# A nanobody against an HTH crp-type domain

Let's begin with a tyrosine, ring-shaped and hydroxyl-tipped, on a helix beside a stretch of strands. It belonged to our target, an HTH crp-type domain-containing protein from a Bacteroidota bacterium. The structures, and every verdict on whether an edit helped, hurt or spared binding, were computed rather than measured.

The target: MFGFNIIKRYCDQNTDLLGTLHTILYNQINGRMATTLLYIDSFKQDYPEIFQLLSRKDIANFAGTSTESAVKLLKTVEKDGLIQLIEKNISIINYEALTEISKRG

The starting nanobody: EVQLVESGGGLVQPGGSLRLSCTASGMISNIQSMGWYRQAPGNQRELAATINYEGHTYYADSVKGRFTISRDKNTVYLQMNSLKPEDTAVYYCHLTLRIGGYDNGHYWGQGTQVTVSS

Folding the sequences together gives this model.
């Protein structure tokens, strides 16, 4: 975000560049989170309560981000309908979208 | 190879009902989710309803309370009640399989037309 003020001023004159840069930065973080969620979800068939055993800090460490960023990203992904946060469980709702995000980085 | 066979679309009057079904066949194992997307002309494809392997269901706000998704093994159903003209769209069956480790395979049906018109 700290380089965005200069890039934003330039991109206000060229909205395509700003939109592209914002998408790249956002998708990198969401891509790591999406990969992490899909990875942990793959253990649920053998360990149904695995998300209940992992703190938000653990999930953040897997995704390579801060706990604060992980919590914000999880809420954003839930708001977009990709997951449901059910007590301590995380249920994946839209596998297609989450997988697409994970592959775009 | 995986095949999705959809049925149940058609023309119906407002307030009517339709039941869509979609059967997955071929090398089917480890179904992560099945669901229905829809696309009206000029719009982007949107998720209408899905059910995952945990039995959790999701409905878009526009269909909640009118649509019911259910699954029996490799077949997913969408019961659509109280249909409105705005439900007119091509409905696509979607299947997610876990194909290895945490990799998922995603499969789409050909789509079935639902038209709600007085």

Numbering ran sequentially along each chain, without an antibody scheme. That tyrosine was target Y95, surrounded by binder Q32 and S33 from CDR1 and T96 and H106 from CDR3. CDR2 lay across the target's strands and reached D41 and K44 on another helix.

## CDR2 and the target's strands

We started with E54A in CDR2, and predicted binding was greatly reduced. The glutamate had formed a salt bridge with target K44 and hydrogen bonds with N89 and S91, despite lying near the like-charged D41. Alanine could offer none of these, and the variant could not be placed reliably. Those bonds were probably worth more than any repulsion cost.

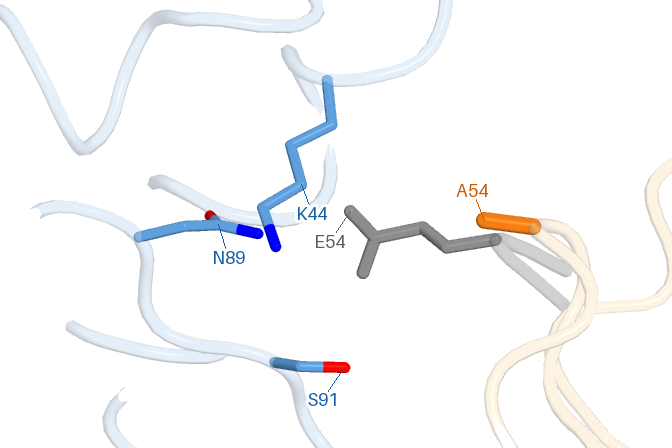
E54A, laid onto the earlier pose, with the old side chain gray, the new one orange and target K44, N89 and S91 blue. These views use one predicted model apiece and draw its polar contacts as dashes; the text counts only contacts that most of the models share.

Next came N52S and Y53T in CDR2 with G101S in CDR3, a large predicted loss. Binder N52 had hydrogen-bonded to target S91 and the I92 backbone, while Y53 had bonded to D41 and leaned on K44 and Q45. G101 had only grazed target S42. No dependable complex emerged; perhaps the shorter CDR2 side chains could not reach their partners.

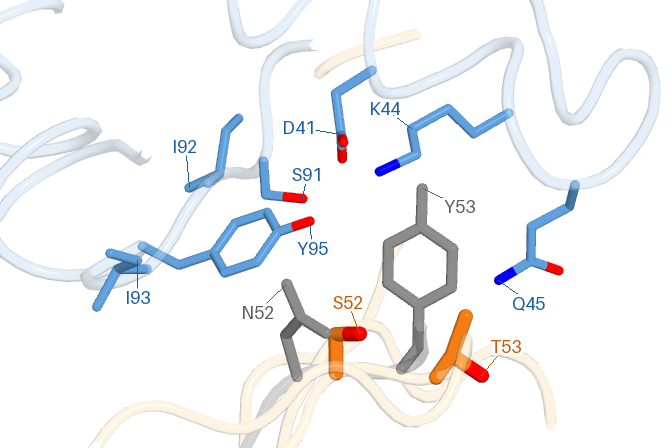
Y53T and N52S near target D41, K44, Q45, S91 and I92.

Q32E in CDR1, with T50Q and T57V in CDR2, underperformed badly in silico. Binder Q32 had rested on target Y95 and T50 on I93, while T57 skimmed Q84. The variant's placement was uncertain. A new acid near target D41 may have been unwelcome, but no edit could be singled out.

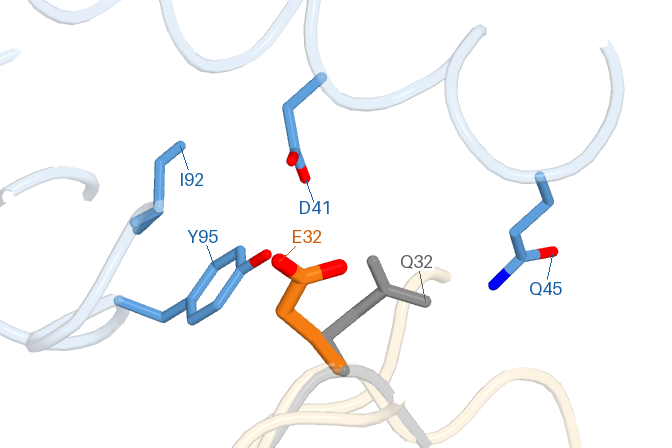
Q32E, laid onto the earlier pose, near target D41, Q45 and Y95.

## CDR1, CDR3 and the helices

Y102W in CDR3 left predicted binding essentially unchanged. Tryptophan lay against target Y39 just as tyrosine had, so the larger ring apparently added little. The starting nanobody remained the best design so far.

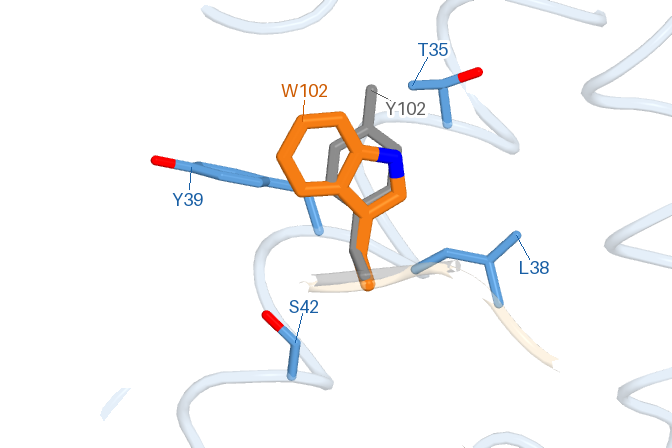
Y102W beside target T35, L38, Y39 and S42.

With Q32W in CDR1, predicted binding was sharply reduced. You might expect tryptophan to stack on target Y95, where glutamine had rested, yet no convincing arrangement was found. The bulky ring may simply not have fitted there.

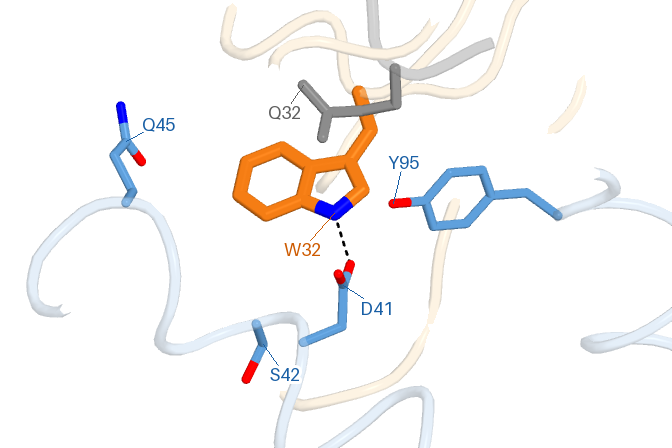
Q32W among target D41, S42, Q45 and Y95.

The following step combined T50V in CDR2 with H94Y and G101L in CDR3, and performed about equally in silico. Binder position 50 loosened its contact with target I93, position 94 stayed against E96, and L101 reached Y39. Binder N104 gained a hydrogen bond to target T99, but framework Y37 and L47 let go of target N94, and H106 left Y95. Gains and losses may have cancelled, and the edits were not kept.

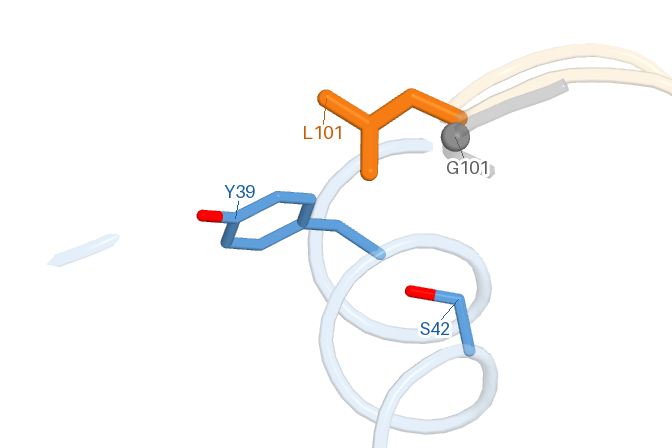
G101L beside target Y39 and S42.

Then Q32K in CDR1, with G101P and H106Y in CDR3, brought a predicted gain and became the best design so far. Binder K32 kept the contact with target Y95 and added a salt bridge to D41. Y106 held histidine's hydrogen bond to target T99, sat against Y95 and E96, and added a bond to the Y95 backbone. P101, like glycine, hardly met target S42. Elsewhere, binder H94 now hydrogen-bonded to target E96, and the framework contacts with N94 went. This step alone could not apportion credit.

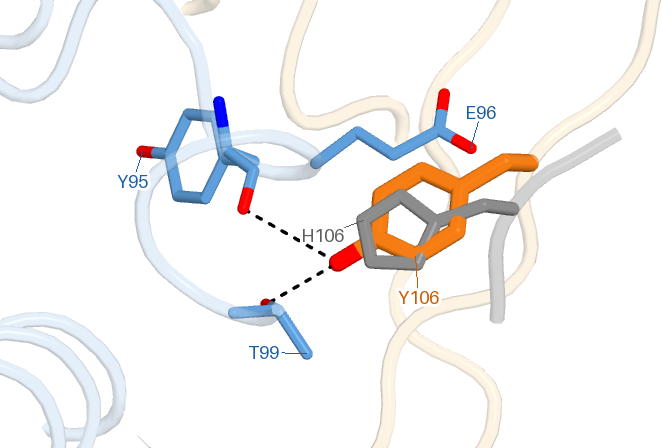
H106Y against target Y95, E96 and T99.

Y106H reversed just one of those edits, and it underperformed in silico. Histidine still bonded to target T99 but missed the Y95 backbone, and binder Y58 lost touch with target G81. Tyrosine therefore contributed in its own right, plausibly through its longer reach, and it stayed.

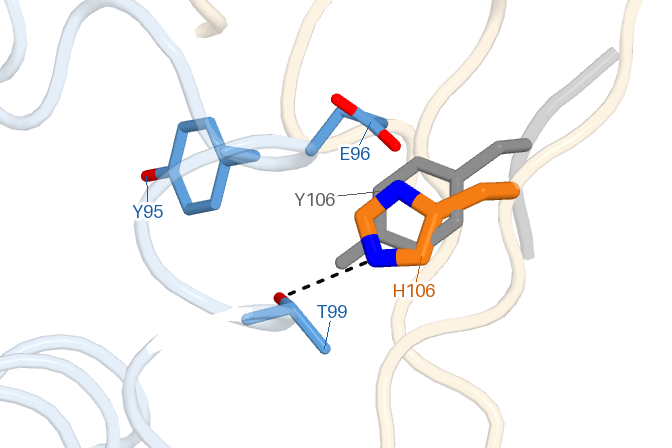
Y106H against target Y95, E96 and T99.

E54T and H56L in CDR2, together with Y106F, produced a steep predicted loss. T54 had no stable partner in place of target K44, N89 and S91. L56 still met target I86 but could not bond to S91, and F106 kept its packing without the hydrogen bonds. Neighbouring binder residues N52, Y53 and T57 also lost bonds, although Y37 regained target N94. Stripping polar groups seemed to unravel the wider CDR2 network.

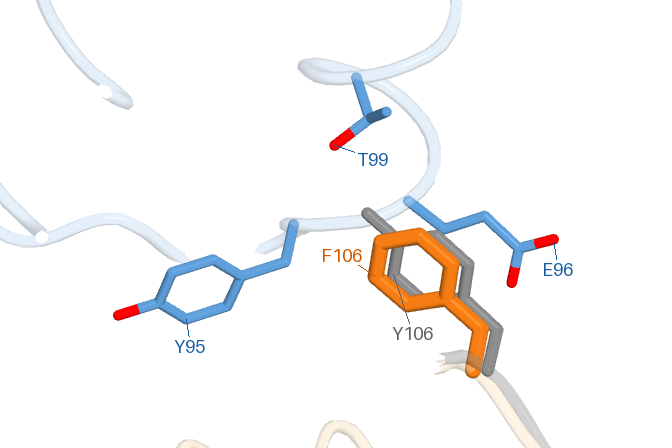
Y106F against target Y95, E96 and T99.

For R98M in CDR3, predicted binding was about unchanged. Arginine had lain against target S42 and bonded to its backbone, whereas methionine only brushed it. That contact seemed dispensable at this stage, though arginine was retained.

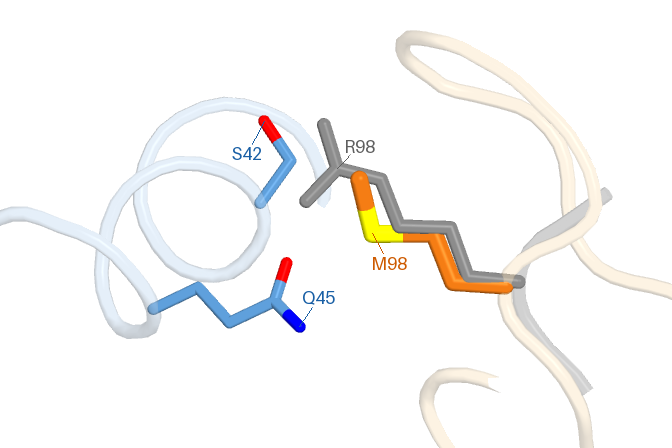
R98M near target S42 and Q45.

N104F, also in CDR3, outperformed the best design so far in silico and was carried forward. Asparagine had hovered at the edge of target L38, Y95 and T99. Phenylalanine settled onto L38 and Y95, probably covering a hydrophobic patch between the helices. The surroundings shifted too: binder R98 gave up the S42 backbone and took over the salt bridge to target D41 from K32. Binder Y102 reached target T35, while S33 drew away from Y95.

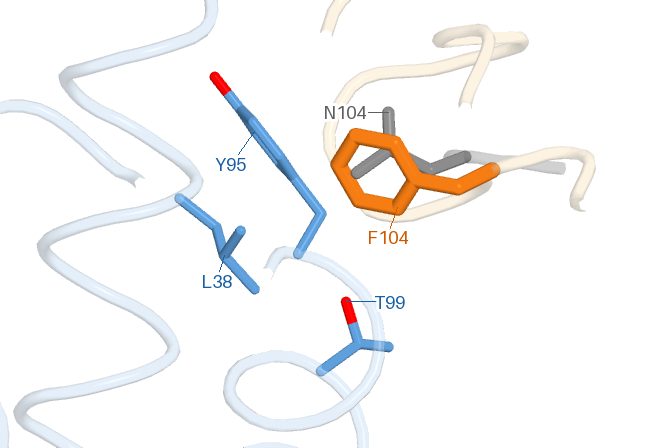
N104F beside target L38, Y95 and T99.

Combining Y58S in CDR2 with R98K and F104W reduced predicted binding greatly. Serine gave up the ring that had covered target G81 and I93. K98 did not keep the bridge to target D41, which returned to binder K32. W104 still met target L38 and Y95 and added T99, so the lost contacts at 58 and 98 were the more obvious suspects, though neither was isolated.

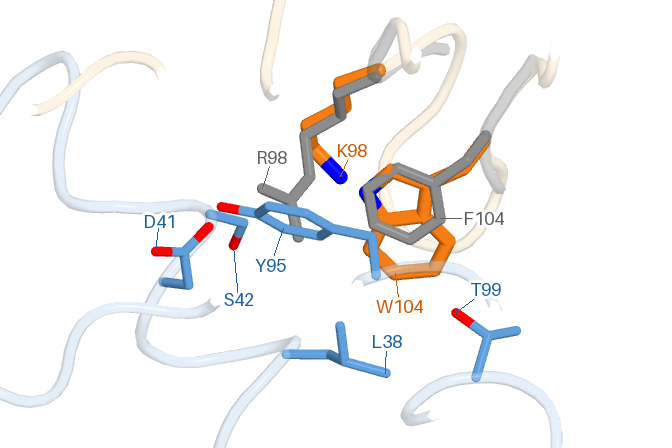
F104W and R98K near target L38, D41, S42, Y95 and T99.

## Around target D41, K44 and I93

Y53Q and E54D in CDR2, plus T96R in CDR3, gave a large predicted loss. Binder Y53 had bonded to target D41, E54 to K44, N89 and S91, and T96 had sat against Y95. The variant found no trustworthy position. Aspartate kept the charge but may have been too short, and arginine may have crowded Y95.

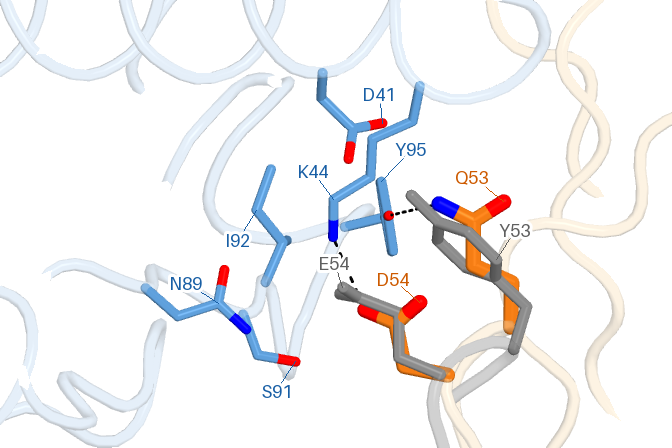
E54D and Y53Q near target D41, K44, N89 and S91.

S33E in CDR1 was roughly neutral in silico and was not adopted. Either side chain only skirted target I93 and Y95, suggesting room for substitution. Binder N30 lost a hydrogen bond to target Q45 without evident cost.

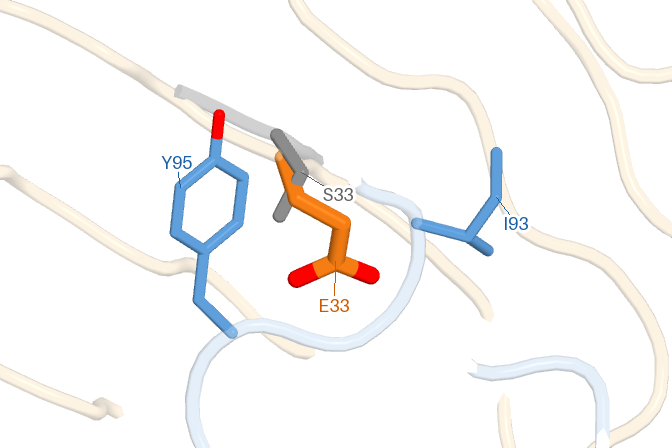
S33E beside target I93 and Y95.

A step joining K32Y in CDR1 to N52I and Y58L in CDR2 underperformed heavily in silico. Isoleucine could not replace asparagine's bonds to target S91 and I92, leucine removed the ring over G81 and I93, and tyrosine put bulk beside Y95, as Q32W had. With no reliable complex to inspect, any of these could have been responsible.

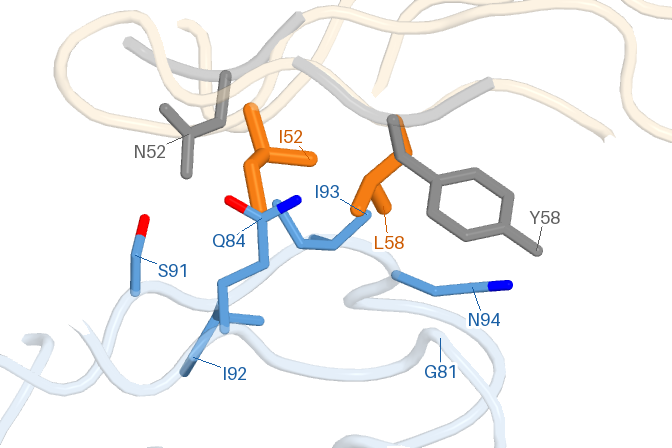
Y58L and N52I, laid onto the earlier pose, near target G81, S91, I92 and I93.

Predicted binding was also much reduced by Y53L in CDR2 with T96S and R98E in CDR3. L53 lost the bond to target D41 and scarcely reached Q45, while S96 stayed on Y95. E98 still touched target S42 but replaced the salt bridge to D41 with a like charge. Binder K32 picked up D41, evidently without compensating, and binder E54 and Y58 lost their links to target S91 and G81.

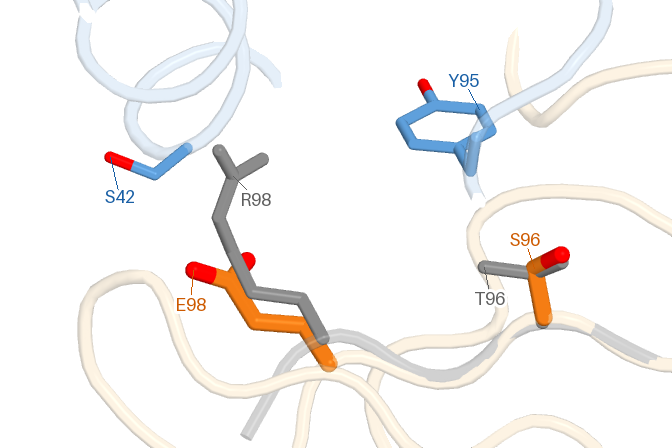
R98E and T96S near target S42 and Y95, with the old binder laid onto the new pose.

E54N, alone in CDR2, caused a large predicted loss. Asparagine could still hydrogen-bond in principle, but it was shorter and had no charge for target K44, and the binding mode became uncertain. Along with the alanine, threonine and aspartate variants, this suggested a need for glutamate's combination of charge and reach.

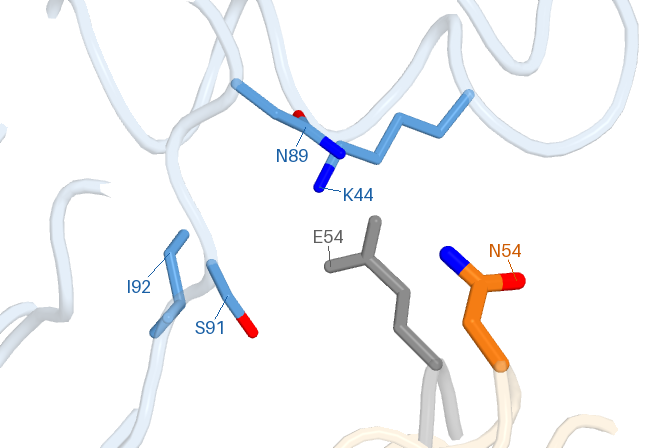
E54N near target K44, N89, S91 and I92.

Y53F, next door in CDR2, improved predicted binding and was kept. Removing the hydroxyl ended the hydrogen bond to target D41, and the ring lay against K44. That bond may not have repaid the cost of taking its partners out of water, while the ring suited lysine's hydrocarbon stem.

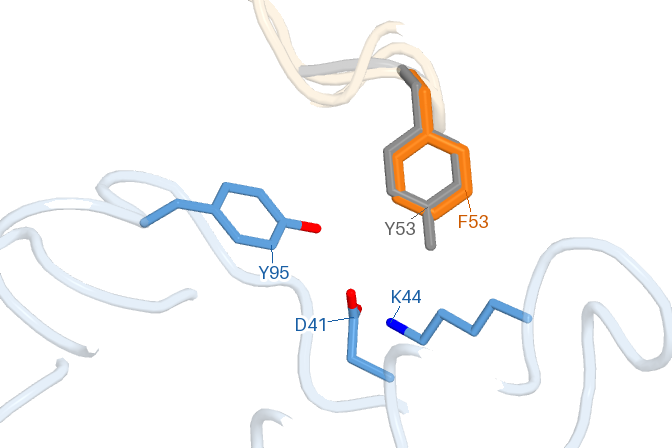
Y53F among target D41, K44 and Y95.

## The whole interface

The overall best design carried Q32K, Y53F, G101P, N104F and H106Y. It far outperformed the start in silico, with a confidently predicted interface.

Its sequence: EVQLVESGGGLVQPGGSLRLSCTASGMISNIKSMGWYRQAPGNQRELAATINFEGHTYYADSVKGRFTISRDKNTVYLQMNSLKPEDTAVYYCHLTLRIGPYDFGYYWGQGTQVTVSS

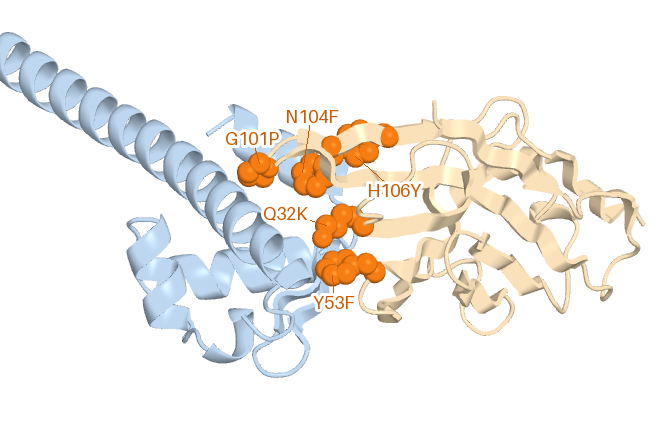
The final complex, with the target pale blue, the binder pale orange and side chains that differ from the start as orange spheres.

So what did this target want? Along its strands, the predictions favored a polar CDR2: above all binder E54, facing target K44, N89 and S91, flanked by N52 and H56 bonding to S91. They favored phenylalanine at binder 53 against target K44, and the best design retained Y58 over G81 and I93. The evidence for positions 52, 56 and 58 came only from combined edits.

On the helices, the predictions favored aromatic CDR3 residues: F104 on target L38 and Y95, and tyrosine over histidine at 106, although Y106 ended up with only its E96 contact. Target D41 was paired with a positive binder side chain, K32 or R98. Binder positions 33, 101 and 102 tolerated some change.

The predictions argued against replacing binder E54 or putting a bulky ring at 32. Less certainly, since those edits came in groups, they also disfavored acids at 32 or 98 and giving up the rings at 53 and 58.